Antibody substitutions against a Vagococcus DUF1659 protein

The site on this DUF1659 domain-containing protein from Vagococcus poses a mixed chemical problem. Its helices present nonpolar side chains, while its strands and loops mix hydrophobic groups with charges that are costly to take out of water. The binder facing it is an antibody Fv, numbered sequentially along each chain. All structures and effects on binding here are a model's predictions, plausible but unmeasured.

Target sequence: MAQTAFLSHAAEIGYTSIGKKSKQQLPNLKETVESDTMVALGNLFVKLIPKDDVKLEEVVTVKRTRHQMA

Starting design: VH: EVQLVQSGAEVKKPGSSVKVSCKASGGTFSKYDISWVRQAPGQGLEWMGVIYVKKATADYAQKFQGRVTITADESTSTAYMELSSLRSEDTAVYYCARDPNYDYGDPRDYWGQGTLVTVSS VL: NFMLTQPHSVSESPGKTVTISCTRSSGSIDITYVQWYQQRPGSAPTTVIYRDSKRPSGVPDRFSGSIDSSSNSASLTISGLKTEDEADYYCQSFDVSTKSYVFGGGTKLTVL

The starting interface belongs mostly to the light chain, whose loops meet target Phe6, the stretch from Leu26 to Glu31, and helical Thr37 and Leu41. Each step is compared with the incumbent, the best design so far.

Step 1 is light D52N, at a CDR-L2 aspartate that forms a salt bridge with target Lys30. The substitution is predicted to weaken binding greatly. The model cannot place the variant reliably. Since asparagine keeps the size but drops the charge, the charge pairing probably matters.

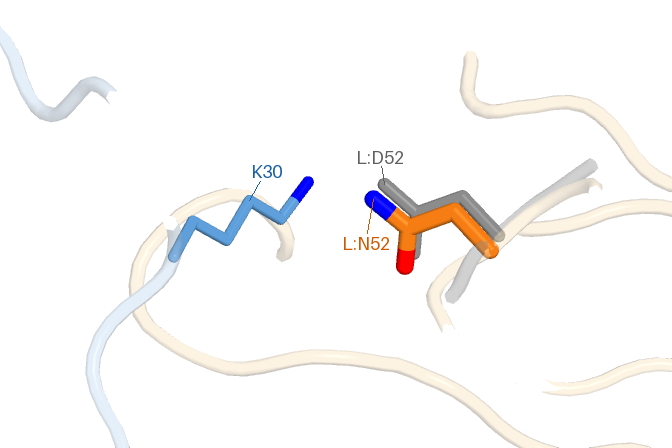
Light D52N overlaid on the incumbent's pose near target Lys30, with the old side chain gray, the new one orange and the target blue. The close-ups each come from a single predicted structure, whose polar contacts are dashed; the description keeps to bonds found in a majority of the models.

Step 2, heavy D103E, lengthens a CDR-H3 residue whose backbone hydrogen-bonds to target Arg66. It is predicted to be neutral and is not kept. Glutamate retains that bond and adds a salt bridge with target Arg64, perhaps too exposed to water to yield a net gain.

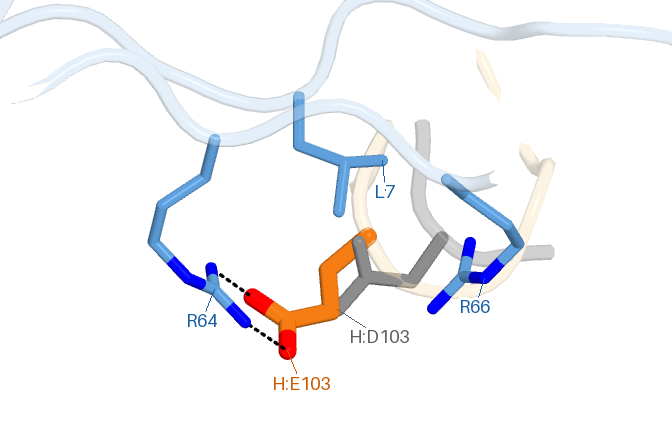
Heavy D103E with target Leu7, Arg64 and Arg66.

Step 3 is light S97I in CDR-L3, where serine only grazes target Leu48. The variant is far superior by the score and becomes the incumbent. Isoleucine rests against target Leu44, Phe45 and Leu48, and likely helps by burying helical surface that a small polar side chain leaves uncovered. In this design's model, heavy Asp103 also pairs with target Arg64, light Val96 reaches target Leu41, and light Arg51 hydrogen-bonds to the backbone of target Phe6.

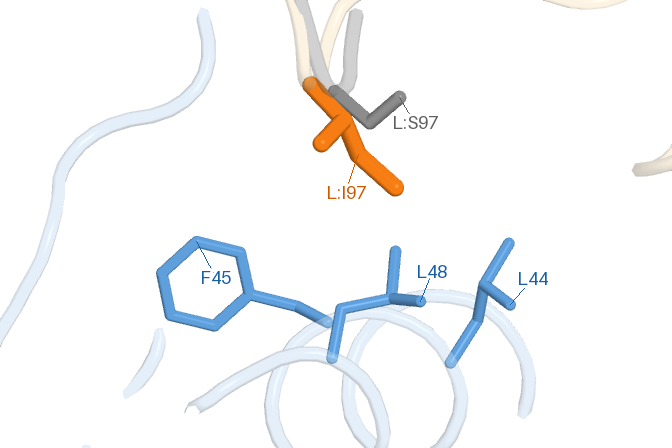
Light S97I with target Leu44, Phe45 and Leu48.

Step 4 makes light Y33H. This CDR-L1 tyrosine lies against target Phe6 and Lys30 and hydrogen-bonds to the backbone of target Glu31. By the model, the variant is less likely to bind. Histidine keeps the packing but loses the hydrogen bond, although these contacts alone do not establish the cause.

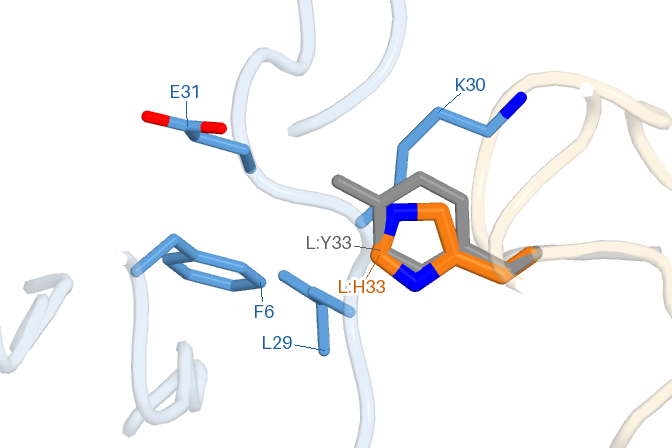
Light Y33H with target Phe6, Leu29, Lys30 and Glu31.

Step 5 combines heavy Y104G with light I31D/V96I. Heavy Tyr104 brushes target Arg66. Light Ile31 shares a backbone hydrogen bond with target Lys30 and covers Thr37 and Leu41, while light Val96 touches target Leu26 and Leu41. The set is predicted to be strongly deleterious. Light Asp31 keeps only the backbone bond, light Ile96 meets only Leu26, and the glycine makes no lasting contact. Heavy Asp103 loses its salt bridge, and heavy Lys31 sits near the like charge of target Arg66. A carboxylate facing nonpolar surface is a plausible culprit, but it is not tested alone.

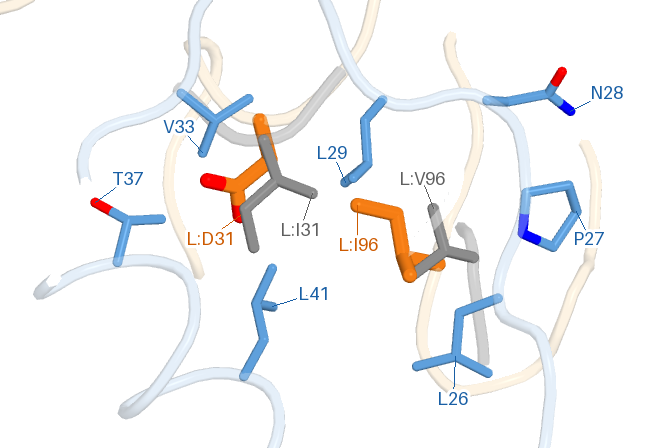
Light I31D/V96I with target residues including Leu26, Thr37 and Leu41.

Step 6, light Y33D, again replaces the tyrosine that contacts target Phe6, Lys30 and Glu31. The predicted effect is neutral, and the incumbent stays. Aspartate touches only Lys30, and the backbone of light Ile29 gains a hydrogen bond to that lysine. This bond, or an acid near the positive charge, may compensate in a way histidine does not. The Glu31 bond appears dispensable here.

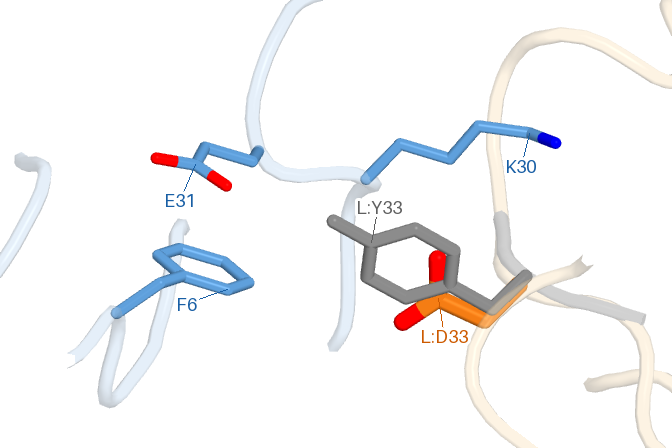
Light Y33D with target Phe6, Lys30 and Glu31.

Step 7 is light I29E, at a CDR-L1 residue in marginal contact with target Lys30. The variant is far inferior by the score. No dependable binding arrangement emerges, and so slight an original contact does not explain why. A charge here may disturb the loop or sit badly near the target's leucines.

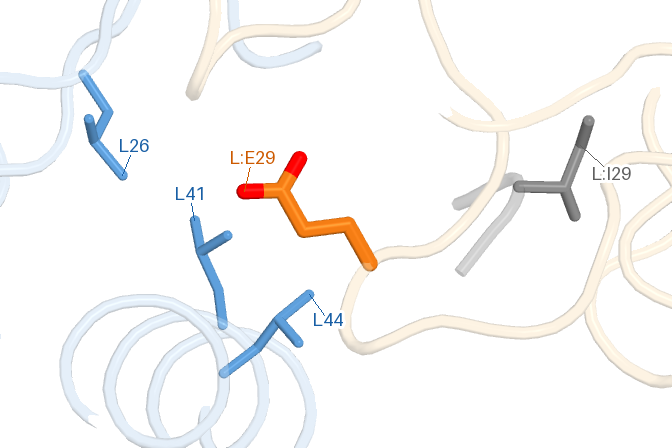
Light I29E overlaid on the incumbent's pose, with target Leu26, Leu41 and Leu44.

Step 8, light Y101W, enlarges a CDR-L3 aromatic that just reaches target Asn28. Predicted binding is about unchanged, so tyrosine stays. Tryptophan finds no consistent partner, suggesting that the position is peripheral.

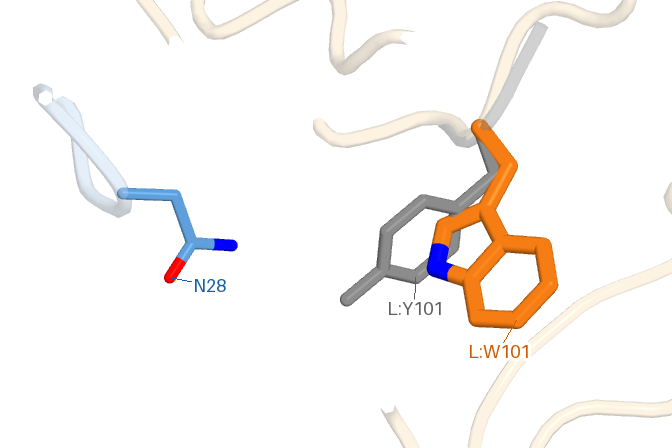
Light Y101W with target Asn28.

Step 9 makes light I29W, at the isoleucine that skims target Lys30. By the model, the variant is about as likely to bind as the incumbent, and it is not adopted. The tryptophan's backbone hydrogen-bonds to Lys30 and light Val96 gains target Leu29, but light Ile31 loses target Leu41. With this much bulk tolerated, glutamate's problem is more likely charge than size.

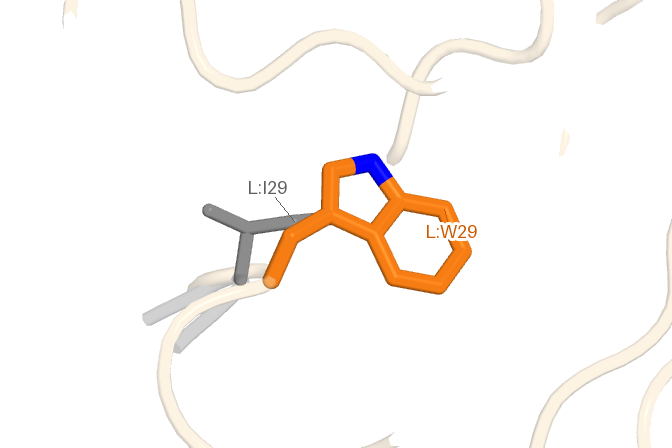
Light I29W, with no target residue near enough to draw.

Step 10 is light F94L, at a CDR-L3 ring lying against target Pro27 and Asn28. It is predicted to weaken binding. Leucine holds only Asn28, and light Lys99 also loses its contact with Pro27. Aromatic faces stack well on proline rings, and a branched side chain probably cannot reproduce that fit.

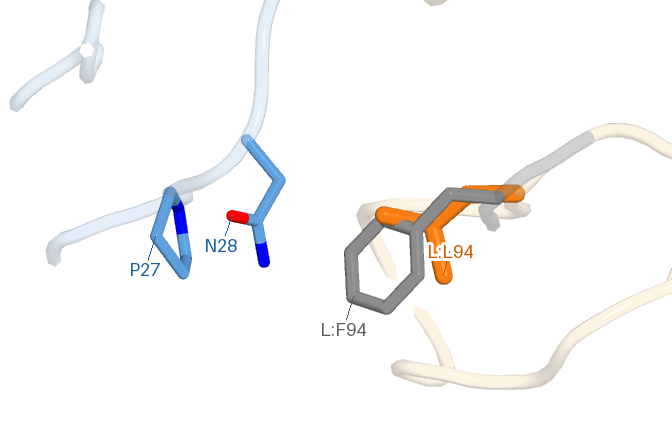
Light F94L with target Pro27 and Asn28.

Step 11 introduces light Y33R/R51L/I97E. The tyrosine contacts target Phe6, Lys30 and Glu31, the arginine leans on Phe6 and bonds to its backbone, and the isoleucine covers target Leu44, Phe45 and Leu48. The model finds this variant much less likely to bind. It gives no trustworthy placement. Glutamate at the hydrophobic patch and arginine beside Lys30 both look unfavorable, but their effects cannot be separated.

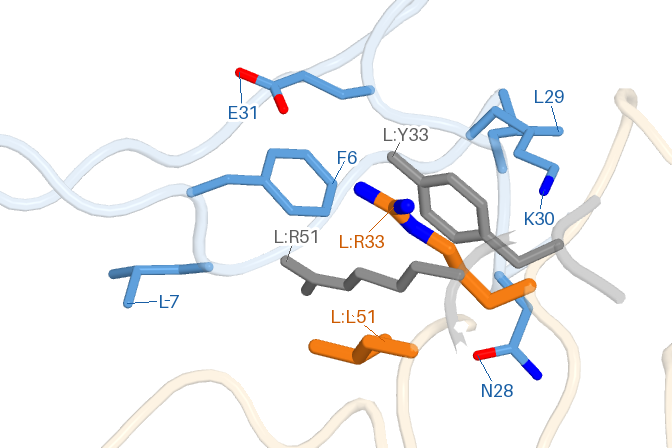
Light Y33R/R51L with target residues including Phe6, Lys30 and Glu31.

Step 12 joins heavy D103W to light R51T/Y101N. The aspartate engages target Arg64 and Arg66, the arginine holds target Phe6, and the tyrosine grazes target Asn28. Together they are predicted to be neutral, and none is carried forward. Tryptophan lies against target Leu7 and Arg64 and keeps the backbone bond to Arg66. Neither new light residue makes a stable contact, and light Tyr33 leaves Phe6. The new packing may offset these losses, or the lost contacts may be worth little.

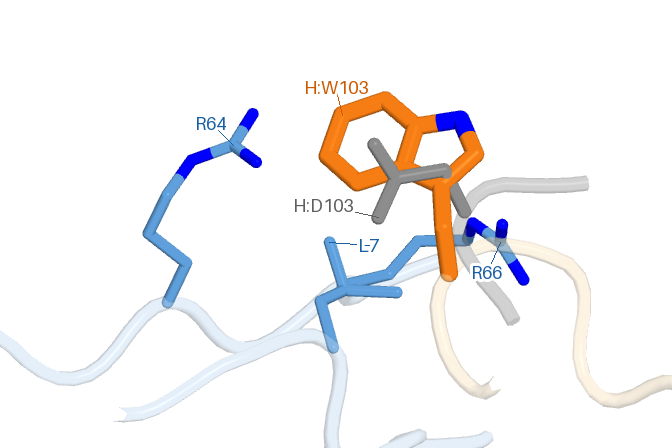
Heavy D103W with target Leu7, Arg64 and Arg66.

Step 13 is light T32I/Y33W/R51G. The threonine lightly touches target Asn28, Leu29 and Lys30, the tyrosine meets target Phe6, Lys30 and Glu31, and the arginine also meets Phe6. Binding is predicted to weaken sharply. The pose is too uncertain for contacts to explain this. Crowding in CDR-L1 and a loosened CDR-L2 are both possible.

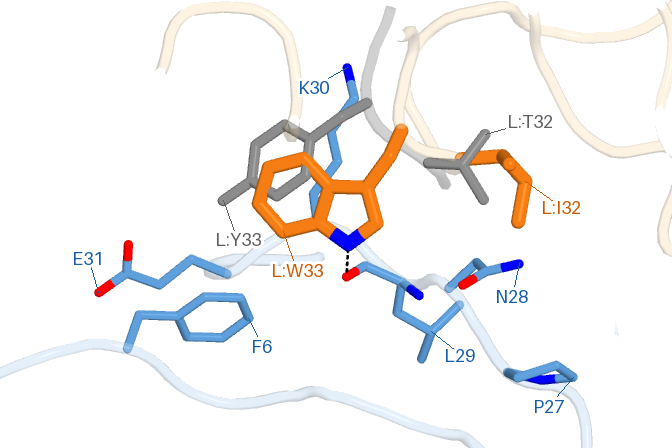
Light T32I/Y33W with target Phe6 and Pro27 through Glu31.

Step 14 pairs heavy Y104N with light T32N/Y33L. Heavy Tyr104 borders target Arg66, light Thr32 borders target Asn28 through Lys30, and light Tyr33 engages target Phe6, Lys30 and Glu31. By the score, the result is greatly inferior. Again the model settles on no clear complex. This step and the previous one both replace light Thr32, hinting at a structural role, though both also change light Tyr33 and another residue.

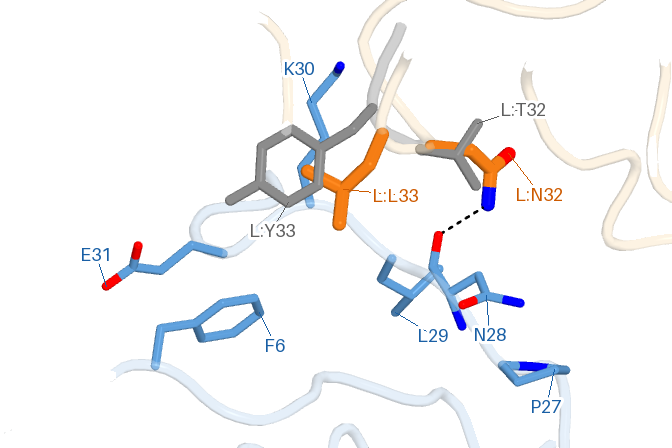
Light T32N/Y33L with target Phe6 and Pro27 through Glu31.

Step 15 combines heavy D99P with light I31L/V96I. The aspartate has no regular target partner. The isoleucine covers target Thr37 and Leu41 and bonds to the Lys30 backbone, and the valine touches target Leu26 and Leu41. The combination is predicted to be neutral, leaving the incumbent in place. Proline stays uninvolved, light Leu31 preserves the old contacts, and light Ile96 adds target Pro27 and Leu29. Nonpolar exchanges seem tolerated, which points toward light I31D or heavy Y104G as the trouble in step 5.

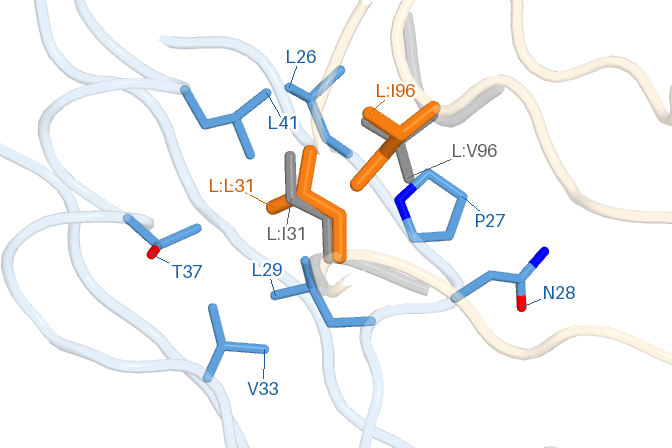
Light I31L/V96I with target residues including Leu26, Pro27, Leu29, Thr37 and Leu41.

Step 16 is heavy D103E with light Y33W/R51Q. The aspartate contacts target Arg64 and Arg66, the tyrosine target Phe6, Lys30 and Glu31, and the arginine Phe6. The variant is about level by the score and is not kept. Glutamate touches target Leu7 and retains the Arg66 bond without a salt bridge. Tryptophan lies over Phe6, Lys30 and Glu31 without the hydrogen bond, and glutamine has no persistent contact. Tryptophan can apparently fit, so it is unlikely to explain step 13 alone.

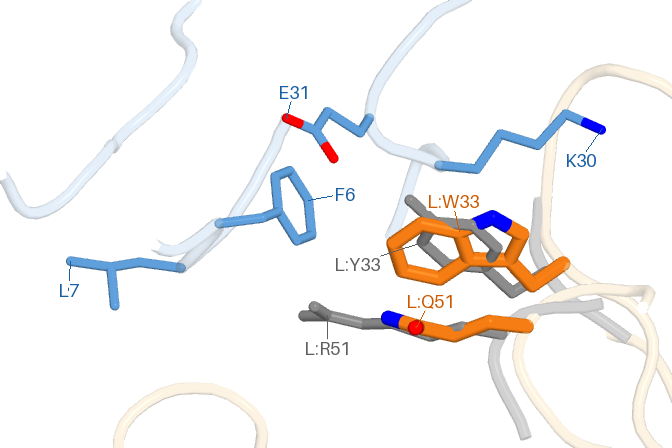
Light Y33W/R51Q with target Phe6, Leu7, Lys30 and Glu31.

Step 17 is heavy D103E with light R51T/S53N. The aspartate pairs with target Arg64 and bonds to Arg66, the arginine holds target Phe6, and the serine has no settled contact. The set is predicted to be beneficial and gives the new incumbent. Glutamate bridges to Arg64 and touches target Leu7, giving up the Arg66 bond. Neither new light residue engages the target steadily. Light Tyr33 leaves Phe6, while heavy Tyr102 settles onto Phe6 and Leu7. This handover to the heavy chain may underlie the gain, but no single substitution earns the credit: heavy D103E and light R51T each appear in neutral variants, and light S53N is never tested alone.

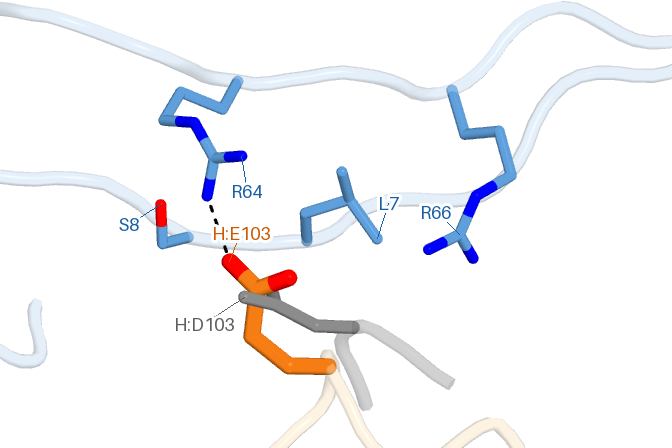
Heavy D103E with target Leu7, Ser8, Arg64 and Arg66.

The best design overall carries heavy D103E and light R51T/S53N/S97I. It is far superior to the start by the score, and its interface is predicted with confidence.

Final design: VH: EVQLVQSGAEVKKPGSSVKVSCKASGGTFSKYDISWVRQAPGQGLEWMGVIYVKKATADYAQKFQGRVTITADESTSTAYMELSSLRSEDTAVYYCARDPNYEYGDPRDYWGQGTLVTVSS VL: NFMLTQPHSVSESPGKTVTISCTRSSGSIDITYVQWYQQRPGSAPTTVIYTDNKRPSGVPDRFSGSIDSSSNSASLTISGLKTEDEADYYCQSFDVITKSYVFGGGTKLTVL

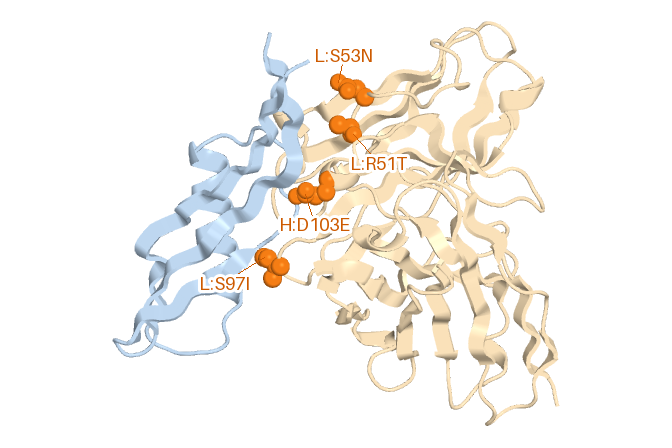
The final complex, with the target pale blue, the binder pale orange and side chains that differ from the start as orange spheres.

The predictions favor a binder that covers the target's helical patch with nonpolar side chains. The clearest gain is isoleucine at light 97, against target Leu44, Phe45 and Leu48. Aliphatic residues at light 31 and 96 extend the cover to target Leu26, Thr37 and Leu41. Along the target loop, the model prefers an acid at light 52 for Lys30, a backbone bond from light 31 to that same residue, and an aromatic ring at light 94 for Pro27. Light 33 follows no simple rule: tyrosine serves, aspartate matches it, tryptophan passes in one combination, and histidine is inferior.

On the strand side, the favored design sets heavy Tyr102 against target Phe6 and Leu7 and heavy Glu103 against target Arg64, an advantage seen only together with light Thr51 and Asn53. The predictions argue against neutralizing light Asp52, removing the ring of light Phe94 or putting an acid at light 29. More tentatively, since the evidence comes from combined substitutions, they disfavor acids at light 31 and 97, arginine at light 33, and replacing light Thr32 or heavy Tyr104.